Engineer: The surface this nanobody covers lies on the addiction module toxin RelE from Alphaproteobacteria, and takes in the N-terminal strand, the C-terminal helix and their neighbours.

The target sequence is: MDFFRTKSYEKGLKRLAKLGASQADLDAIEPMIAANPETGDLIKGSGGLRKMRFAYGAAGKSGGGRTIYYVLIGEDQAYLLTAYPKVDKDDLSADELKMFKALIKELLK

The starting binder is: EVQLVESGGGVVQPGGSLRLSCAASGFPVGSRNTYWYRQAAGIERELIASINVLELIKYVDSVKGRFTISRDNSENTMYLQMNSLRAEDTGLYYCAADKGPTRRPLSPVGYWGQGTLVTVSS

Predicted starting complex, target first:
């Protein structure tokens, strides 16, 4: 499976690392999606965006992290749209959702 | 005419860092899919990082977490920040661009730079 990252995703990994995610925690995100592309819950009204939860750090105080992604099953491709700690937010904002939906529409044209 | 000129190669010790630059002319650097390739002696050229017109980024596994691709549209330049360099990173590094336009995350190379040499020696 090929993985493609947005700038938002890369910023999210840096934020997670600052909050205690190890490199091993962050490196596990792609293998989890590759093993089961549908592991994340579909976000209603998103046109196919998924939210996957993952644990990081020893403390676990924050309830872990989230990855928002989109999978093209027929192309064996995944798009890593953003990642964030739950303490920052649990769900995408309406503006973020609109932005990622627009990106996927441009990609699929 | 489309031209790509790499710079920033050199000799570094293992664990060191280098930043490669790819100055583009003849097109806005953000208007095409652009790539970094490397070629070690006796091996075919391999893709190591890409950034497309929608700014989607791909790395090969051997460089993930160590290398960072970026573009600066005001300088019309693409960069590769290479950290935690290893002996196996030694090789000739090429920047490349597609013929455009496309929204696909990867596309065939249409143009090559001349390459810049990176040597990691202990």

How do they meet?

Analyst: Every structure and outcome here is computed rather than measured. Numbering runs sequentially along each chain, with no antibody scheme.

In the binder's CDR2, Ile57 makes a backbone hydrogen bond with target Arg5, Leu54 and Leu56 lie against target Leu107, and Glu55 and Lys58 form salt bridges with target Lys7 and Asp2 respectively. CDR3 sets Pro105 and Leu106 on target Phe4, and Arg103 on target Glu106. Framework Lys64 pairs with target Glu30, though it also sits near the target's like-charged Arg5.

Engineer: How does the candidate L56D+K58F+L106V fare?

Analyst: It ranks far below the start, which remains the running best. Binder Leu56 originally touches target Thr6, Tyr79 and Leu107, but the candidate has no reliable pose. Putting a charge in that largely nonpolar patch could be costly, as could losing the salt bridge to target Asp2 or shortening the leucine on target Phe4.

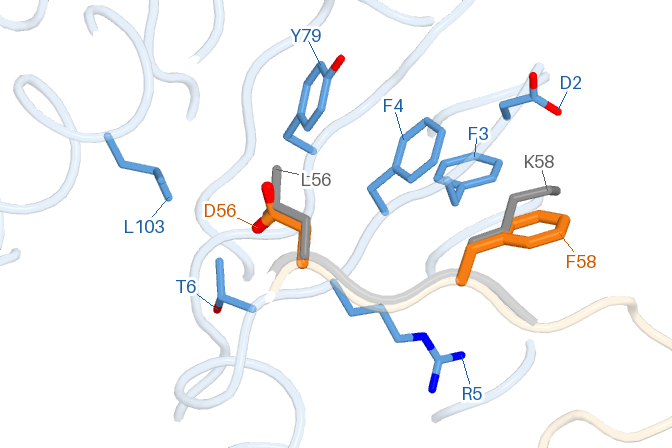
L56D and K58F are overlaid on the earlier pose, with old side chains gray, new ones orange, and target residues including Asp2, Phe4 and Tyr79 blue. Each close-up shows one of several predicted models, with close polar atoms joined by dashes; some don't hold up in repeat predictions, and the text doesn't count them.

Engineer: What about I57V+K58Y+R103H?

Analyst: That ranks higher and becomes the running best. Binder Val57 keeps the backbone bond to target Arg5 and now also rests against it. Tyr58 replaces the salt bridge with a hydrogen bond to target Asp2, while lying against both that residue and target Phe4. In CDR3, His103 adds a hydrogen bond to target Glu106, and binder Leu56 gains contact with Phe4 too. Any of these gains could contribute.

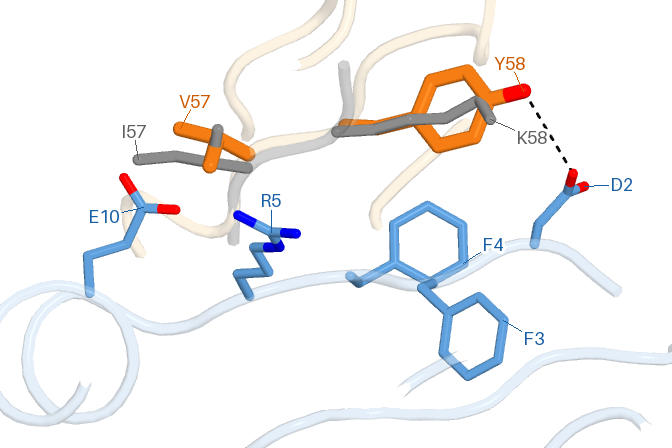
K58Y and I57V are shown with target Asp2, Phe4 and Arg5.

Engineer: And P105K, in CDR3?

Analyst: It scores far below the running best. Binder Pro105 sits against the rings of target Phe4 and Tyr79, whereas lysine yields no dependable pose. A flexible, charged chain probably replaces neither proline's compact nonpolar surface nor its restraint on the loop.

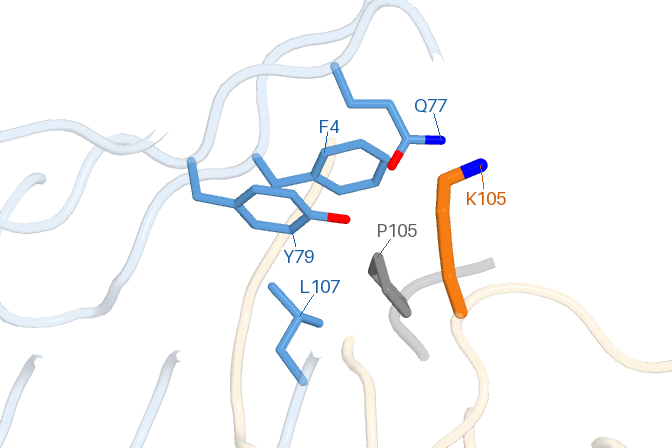
P105K is shown with target Phe4, Tyr79 and Leu107.

Engineer: What comes of L56I+Y58R+P105A?

Analyst: A much poorer predicted binder, with no settled placement. All three original residues touch target Phe4, so reshaping the cover over that ring may be the trouble, though no single edit can be blamed.

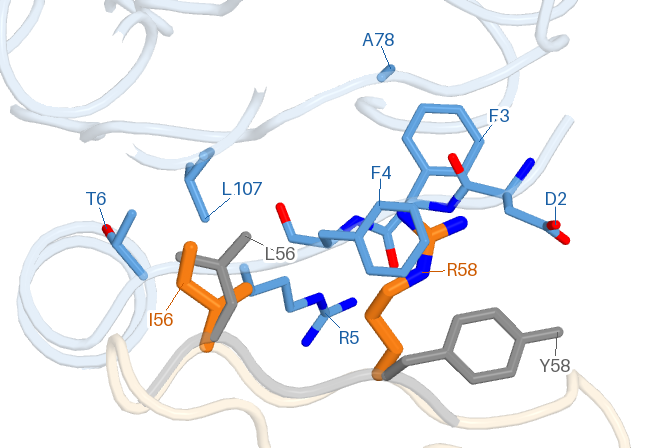
L56I and Y58R are laid onto the earlier pose near target Asp2, Phe4 and Leu107.

Engineer: How about L56P+V57T+R104F?

Analyst: It ranks far lower, and its position on the target is uncertain. In the running best, binder Arg104 hydrogen-bonds to the backbone of target Leu108, which a phenylalanine side chain cannot do. Proline might also distort CDR2 beside its backbone pairing with target Arg5.

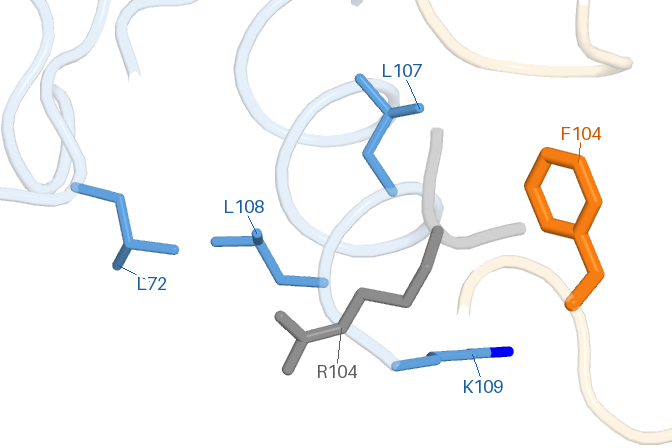
R104F is overlaid on the earlier pose by target Leu107, Leu108 and Lys109.

Engineer: What does L56Q do alone?

Analyst: It is predicted to impair binding severely. Binder Leu56 nestles among target Phe4, Tyr79 and Leu107, and with glutamine no convincing complex forms. The two side chains are similar in size, which suggests that this hydrophobic patch tolerates a polar amide poorly.

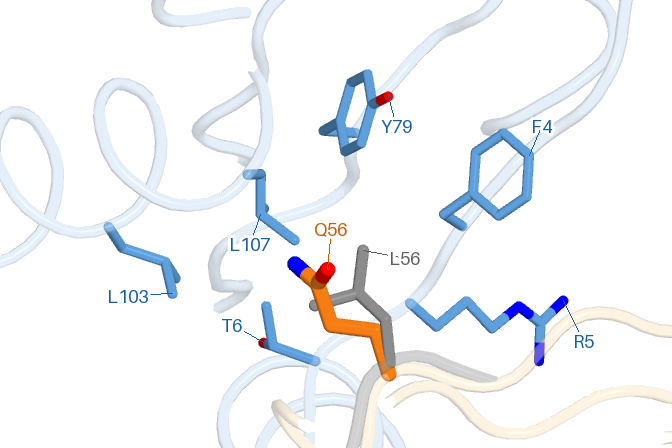
L56Q is laid onto the earlier pose among target Phe4, Tyr79 and Leu107.

Engineer: Where does V53T+V57I+D98T land?

Analyst: Below the running best. Returning binder position 57 to isoleucine preserves the backbone bond with target Arg5 but loses the additional packing there. That may matter, although the edits at binder positions 53 and 98, which have no steady target contact before or after, could act indirectly.

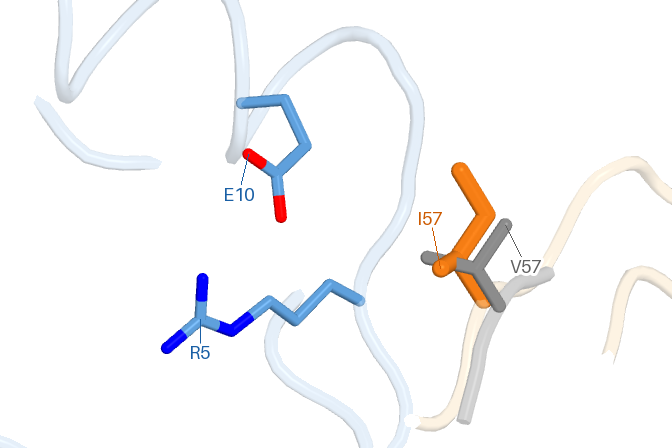
V57I is shown with target Arg5 and Glu10.

Engineer: And V57P by itself?

Analyst: It scores far lower, with no trustworthy pose. Binder Val57 pairs backbone to backbone with target Arg5. Proline lacks an amide hydrogen and restricts the backbone's angles, so it probably disrupts that pairing.

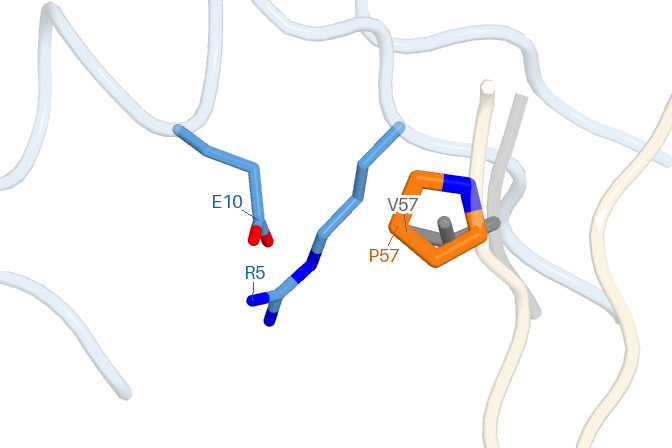
V57P is overlaid on the earlier pose beside target Arg5 and Glu10.

Engineer: What happens with Y58H?

Analyst: Predicted binding is much poorer. Binder Tyr58 spans target Asp2 and Phe4, while the histidine version finds no clear placement. Its shorter side chain may be unable to reach the aspartate while covering the phenylalanine.

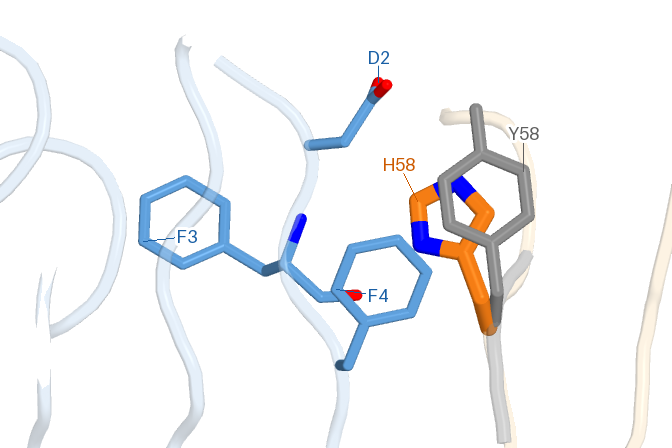
Y58H is laid onto the earlier pose near target Asp2, Phe3 and Phe4.

Engineer: How does L56V compare?

Analyst: It is superior by the score and is carried forward. Binder Val56 still touches target Phe4 and Leu107, trading Tyr79 for Thr6, and binder Val57 gains contact with target Glu10. Valine remains hydrophobic and favors an extended backbone, so it may seat CDR2 more comfortably along the target strand.

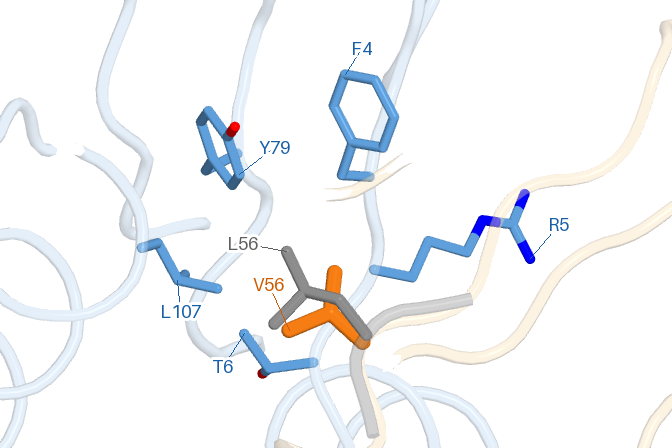
L56V is shown with target Phe4, Thr6, Tyr79 and Leu107.

Engineer: What about V109P, in CDR3?

Analyst: It ranks far below the new running best and has no reliable pose. Binder Val109 makes no steady contact with the target, so contacts don't explain this. Proline might alter the loop's shape.

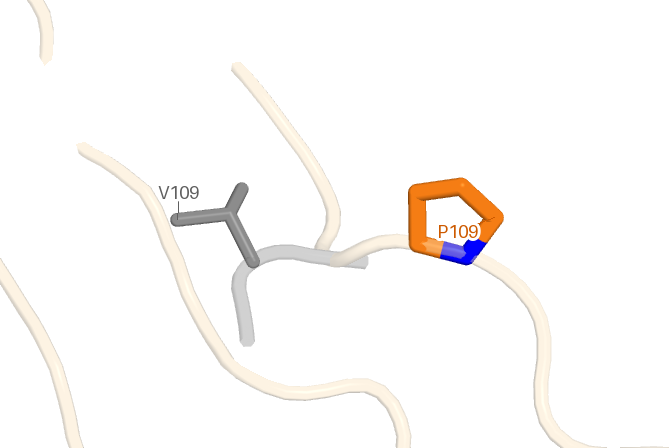
V109P is overlaid on the earlier pose, with no target residue close enough to draw.

Engineer: And V56A?

Analyst: That is predicted to impair binding greatly, leaving the complex ill defined. Alanine lacks the branches that binder Val56 offers to target Phe4, Thr6 and Leu107. Since leucine and valine both support a pose, the patch seems to need more nonpolar bulk than a methyl group.

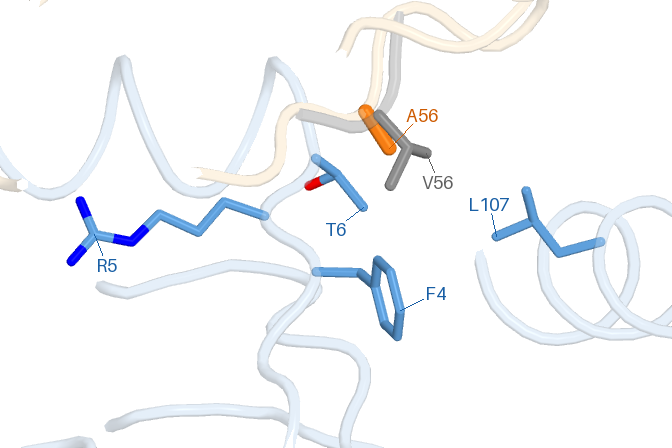
V56A is laid onto the earlier pose among target Phe4, Thr6 and Leu107.

Engineer: What does V53T do on its own?

Analyst: It scores far below the running best, with no settled pose. Binder Val53 has no lasting target contact, so any role in supporting CDR2 is an inference. The earlier candidate containing this edit does keep a pose, which suggests that the surrounding sequence matters.

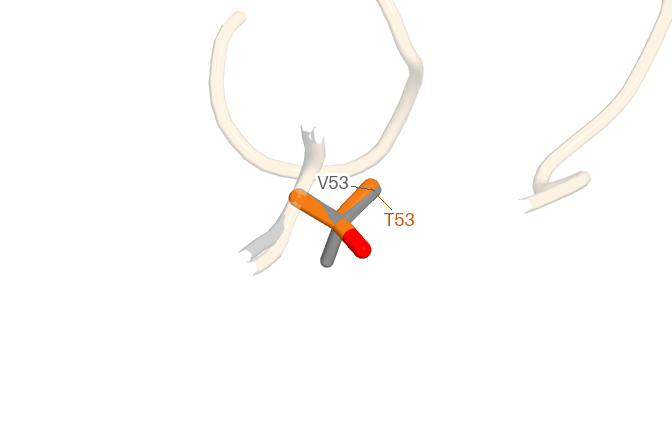
V53T is overlaid on the earlier pose, with no target residue within drawing range.

Engineer: How does G30N+G100E+V109P fare?

Analyst: It is far inferior by the score and cannot be placed reliably. None of the original residues, in CDR1 and CDR3, steadily touches the target. V109P alone already causes a large drop, so this says little about either glycine edit.

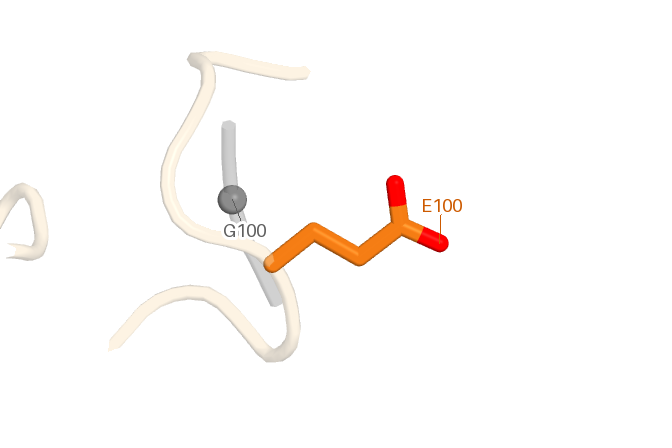
G100E is laid onto the earlier pose, with no target residue near enough to show.

Engineer: What of L54F+E55I+P105V?

Analyst: It ranks much lower, with no convincing complex. The edits enlarge the residue against target Leu107, remove the salt bridge to target Lys7, and replace the proline on target Phe4 and Tyr79. Each is a plausible cost, but their effects cannot be separated.

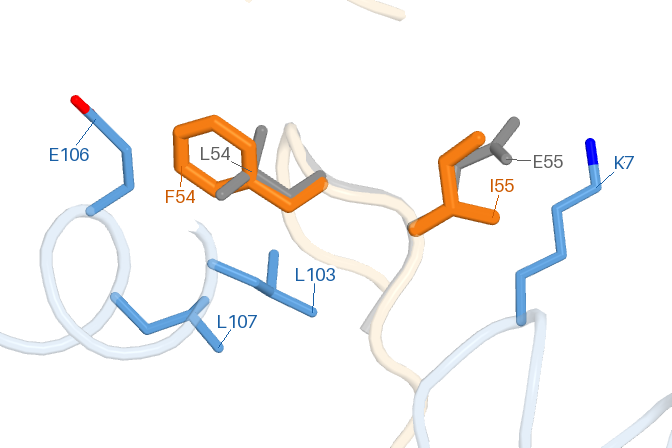
L54F and E55I are overlaid on the earlier pose by target Lys7, Leu103 and Leu107.

Engineer: And Y58E?

Analyst: A far poorer predicted binder, whose placement is uncertain. Glutamate gives up the ring against target Phe4 and would bring a negative charge toward target Asp2, probably turning a hydrogen bond into repulsion.

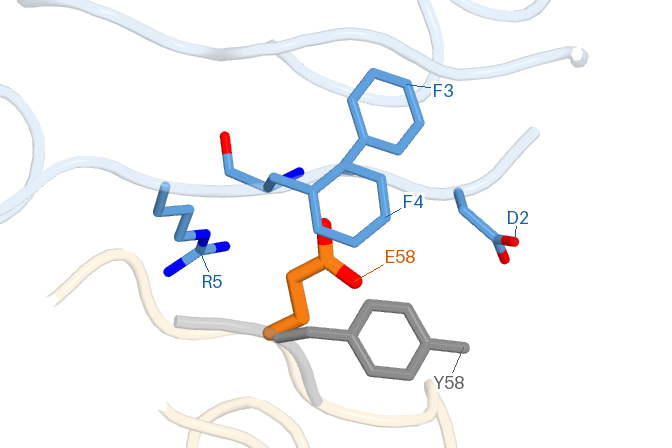
Y58E is laid onto the earlier pose near target Asp2, Phe4 and Arg5.

Engineer: How about D98T+G100E+S107A, all in CDR3?

Analyst: It scores above the running best and takes its place. None of these positions steadily touches the target before or after, and binder Val57 loses its contact with target Glu10, so the contacts don't account for the gain. An effect on loop conformation is possible, with no single edit earning the credit.

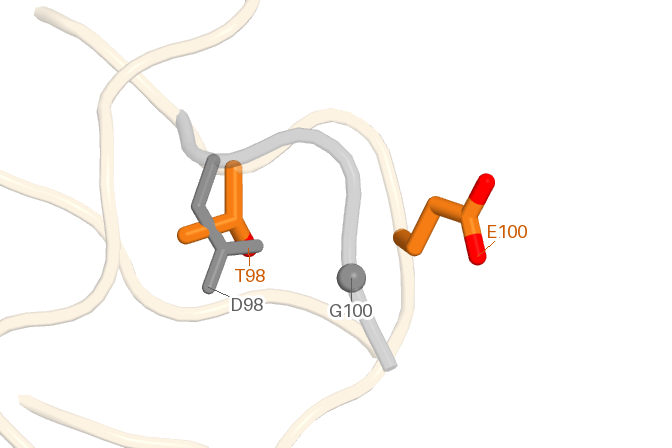
D98T and G100E are shown, with no target residue close enough to draw.

Engineer: What does Y58L give?

Analyst: A much lower rank and no dependable pose. Leucine could offer target Phe4 a nonpolar surface, but its side chain cannot hydrogen-bond to target Asp2. Tyrosine and the starting lysine each engage both residues, which may be what this position requires.

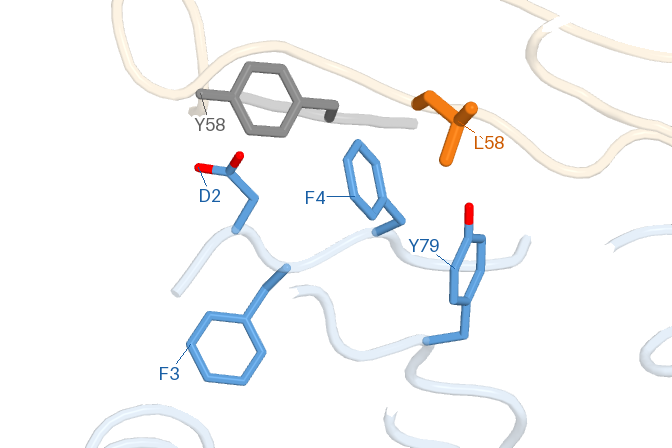
Y58L is shown with target Asp2, Phe4 and Tyr79.

Engineer: And L54F+V56T+V57I?

Analyst: It is predicted to impair binding sharply, and no clear pose emerges. Threonine resembles valine in shape but would put a hydroxyl by target Phe4 and Leu107. Phenylalanine might crowd that same leucine, and isoleucine might lose the packing on target Arg5. The cause remains unresolved.

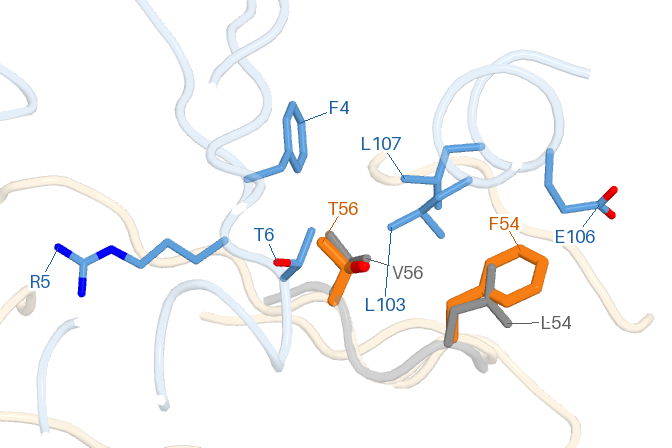
L54F and V56T are overlaid on the earlier pose near target Phe4, Thr6 and Leu107.

Engineer: Which design is best overall?

Analyst: The one carrying L56V+I57V+K58Y+D98T+G100E+R103H+S107A. It ranks far above the start, and its interface is predicted with confidence.

Its sequence is: EVQLVESGGGVVQPGGSLRLSCAASGFPVGSRNTYWYRQAAGIERELIASINVLEVVYYVDSVKGRFTISRDNSENTMYLQMNSLRAEDTGLYYCAATKEPTHRPLAPVGYWGQGTLVTVSS

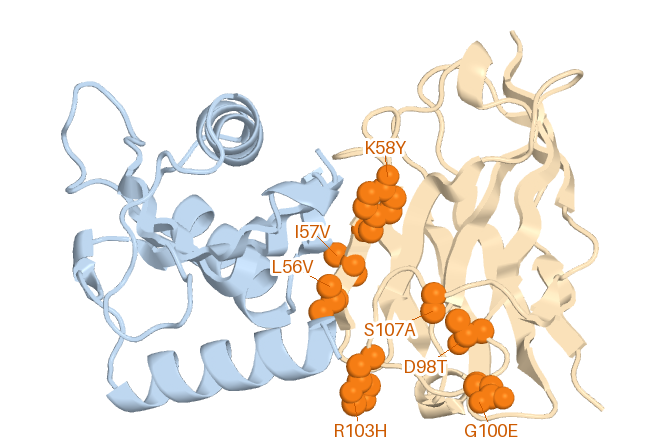
The whole final complex is shown with the target pale blue, the binder pale orange, and side chains that differ from the start as orange spheres.

Engineer: So what does this target want from a binder?

Analyst: The predictions favor a CDR2 that pairs with the target's N-terminal strand and covers the hydrophobic patch around target Phe4 and Leu107. Binder position 56 suits a medium-sized nonpolar side chain, with valine ahead of leucine. Position 57 needs a backbone free to bond with target Arg5, and valine adds packing there. At 58, the favored tyrosine both hydrogen-bonds to target Asp2 and covers Phe4.

In CDR3, the predictions favor the compact Pro105 against target Phe4 and Tyr79. The best design also keeps nonpolar Leu54 and Leu106 on the patch. Around the rim, binder Glu55 and Lys64 meet opposite charges at target Lys7 and Glu30, while binder His103 and Arg104 hydrogen-bond to the target's C-terminal end. Those leucines and rim residues are not tested individually.

The predictions disfavor glutamine or alanine at binder position 56, proline at 57, histidine, glutamate or leucine at 58, and lysine at 105. They also favor keeping binder Val53 and Val109, where single edits rank far lower even though neither residue steadily touches the target.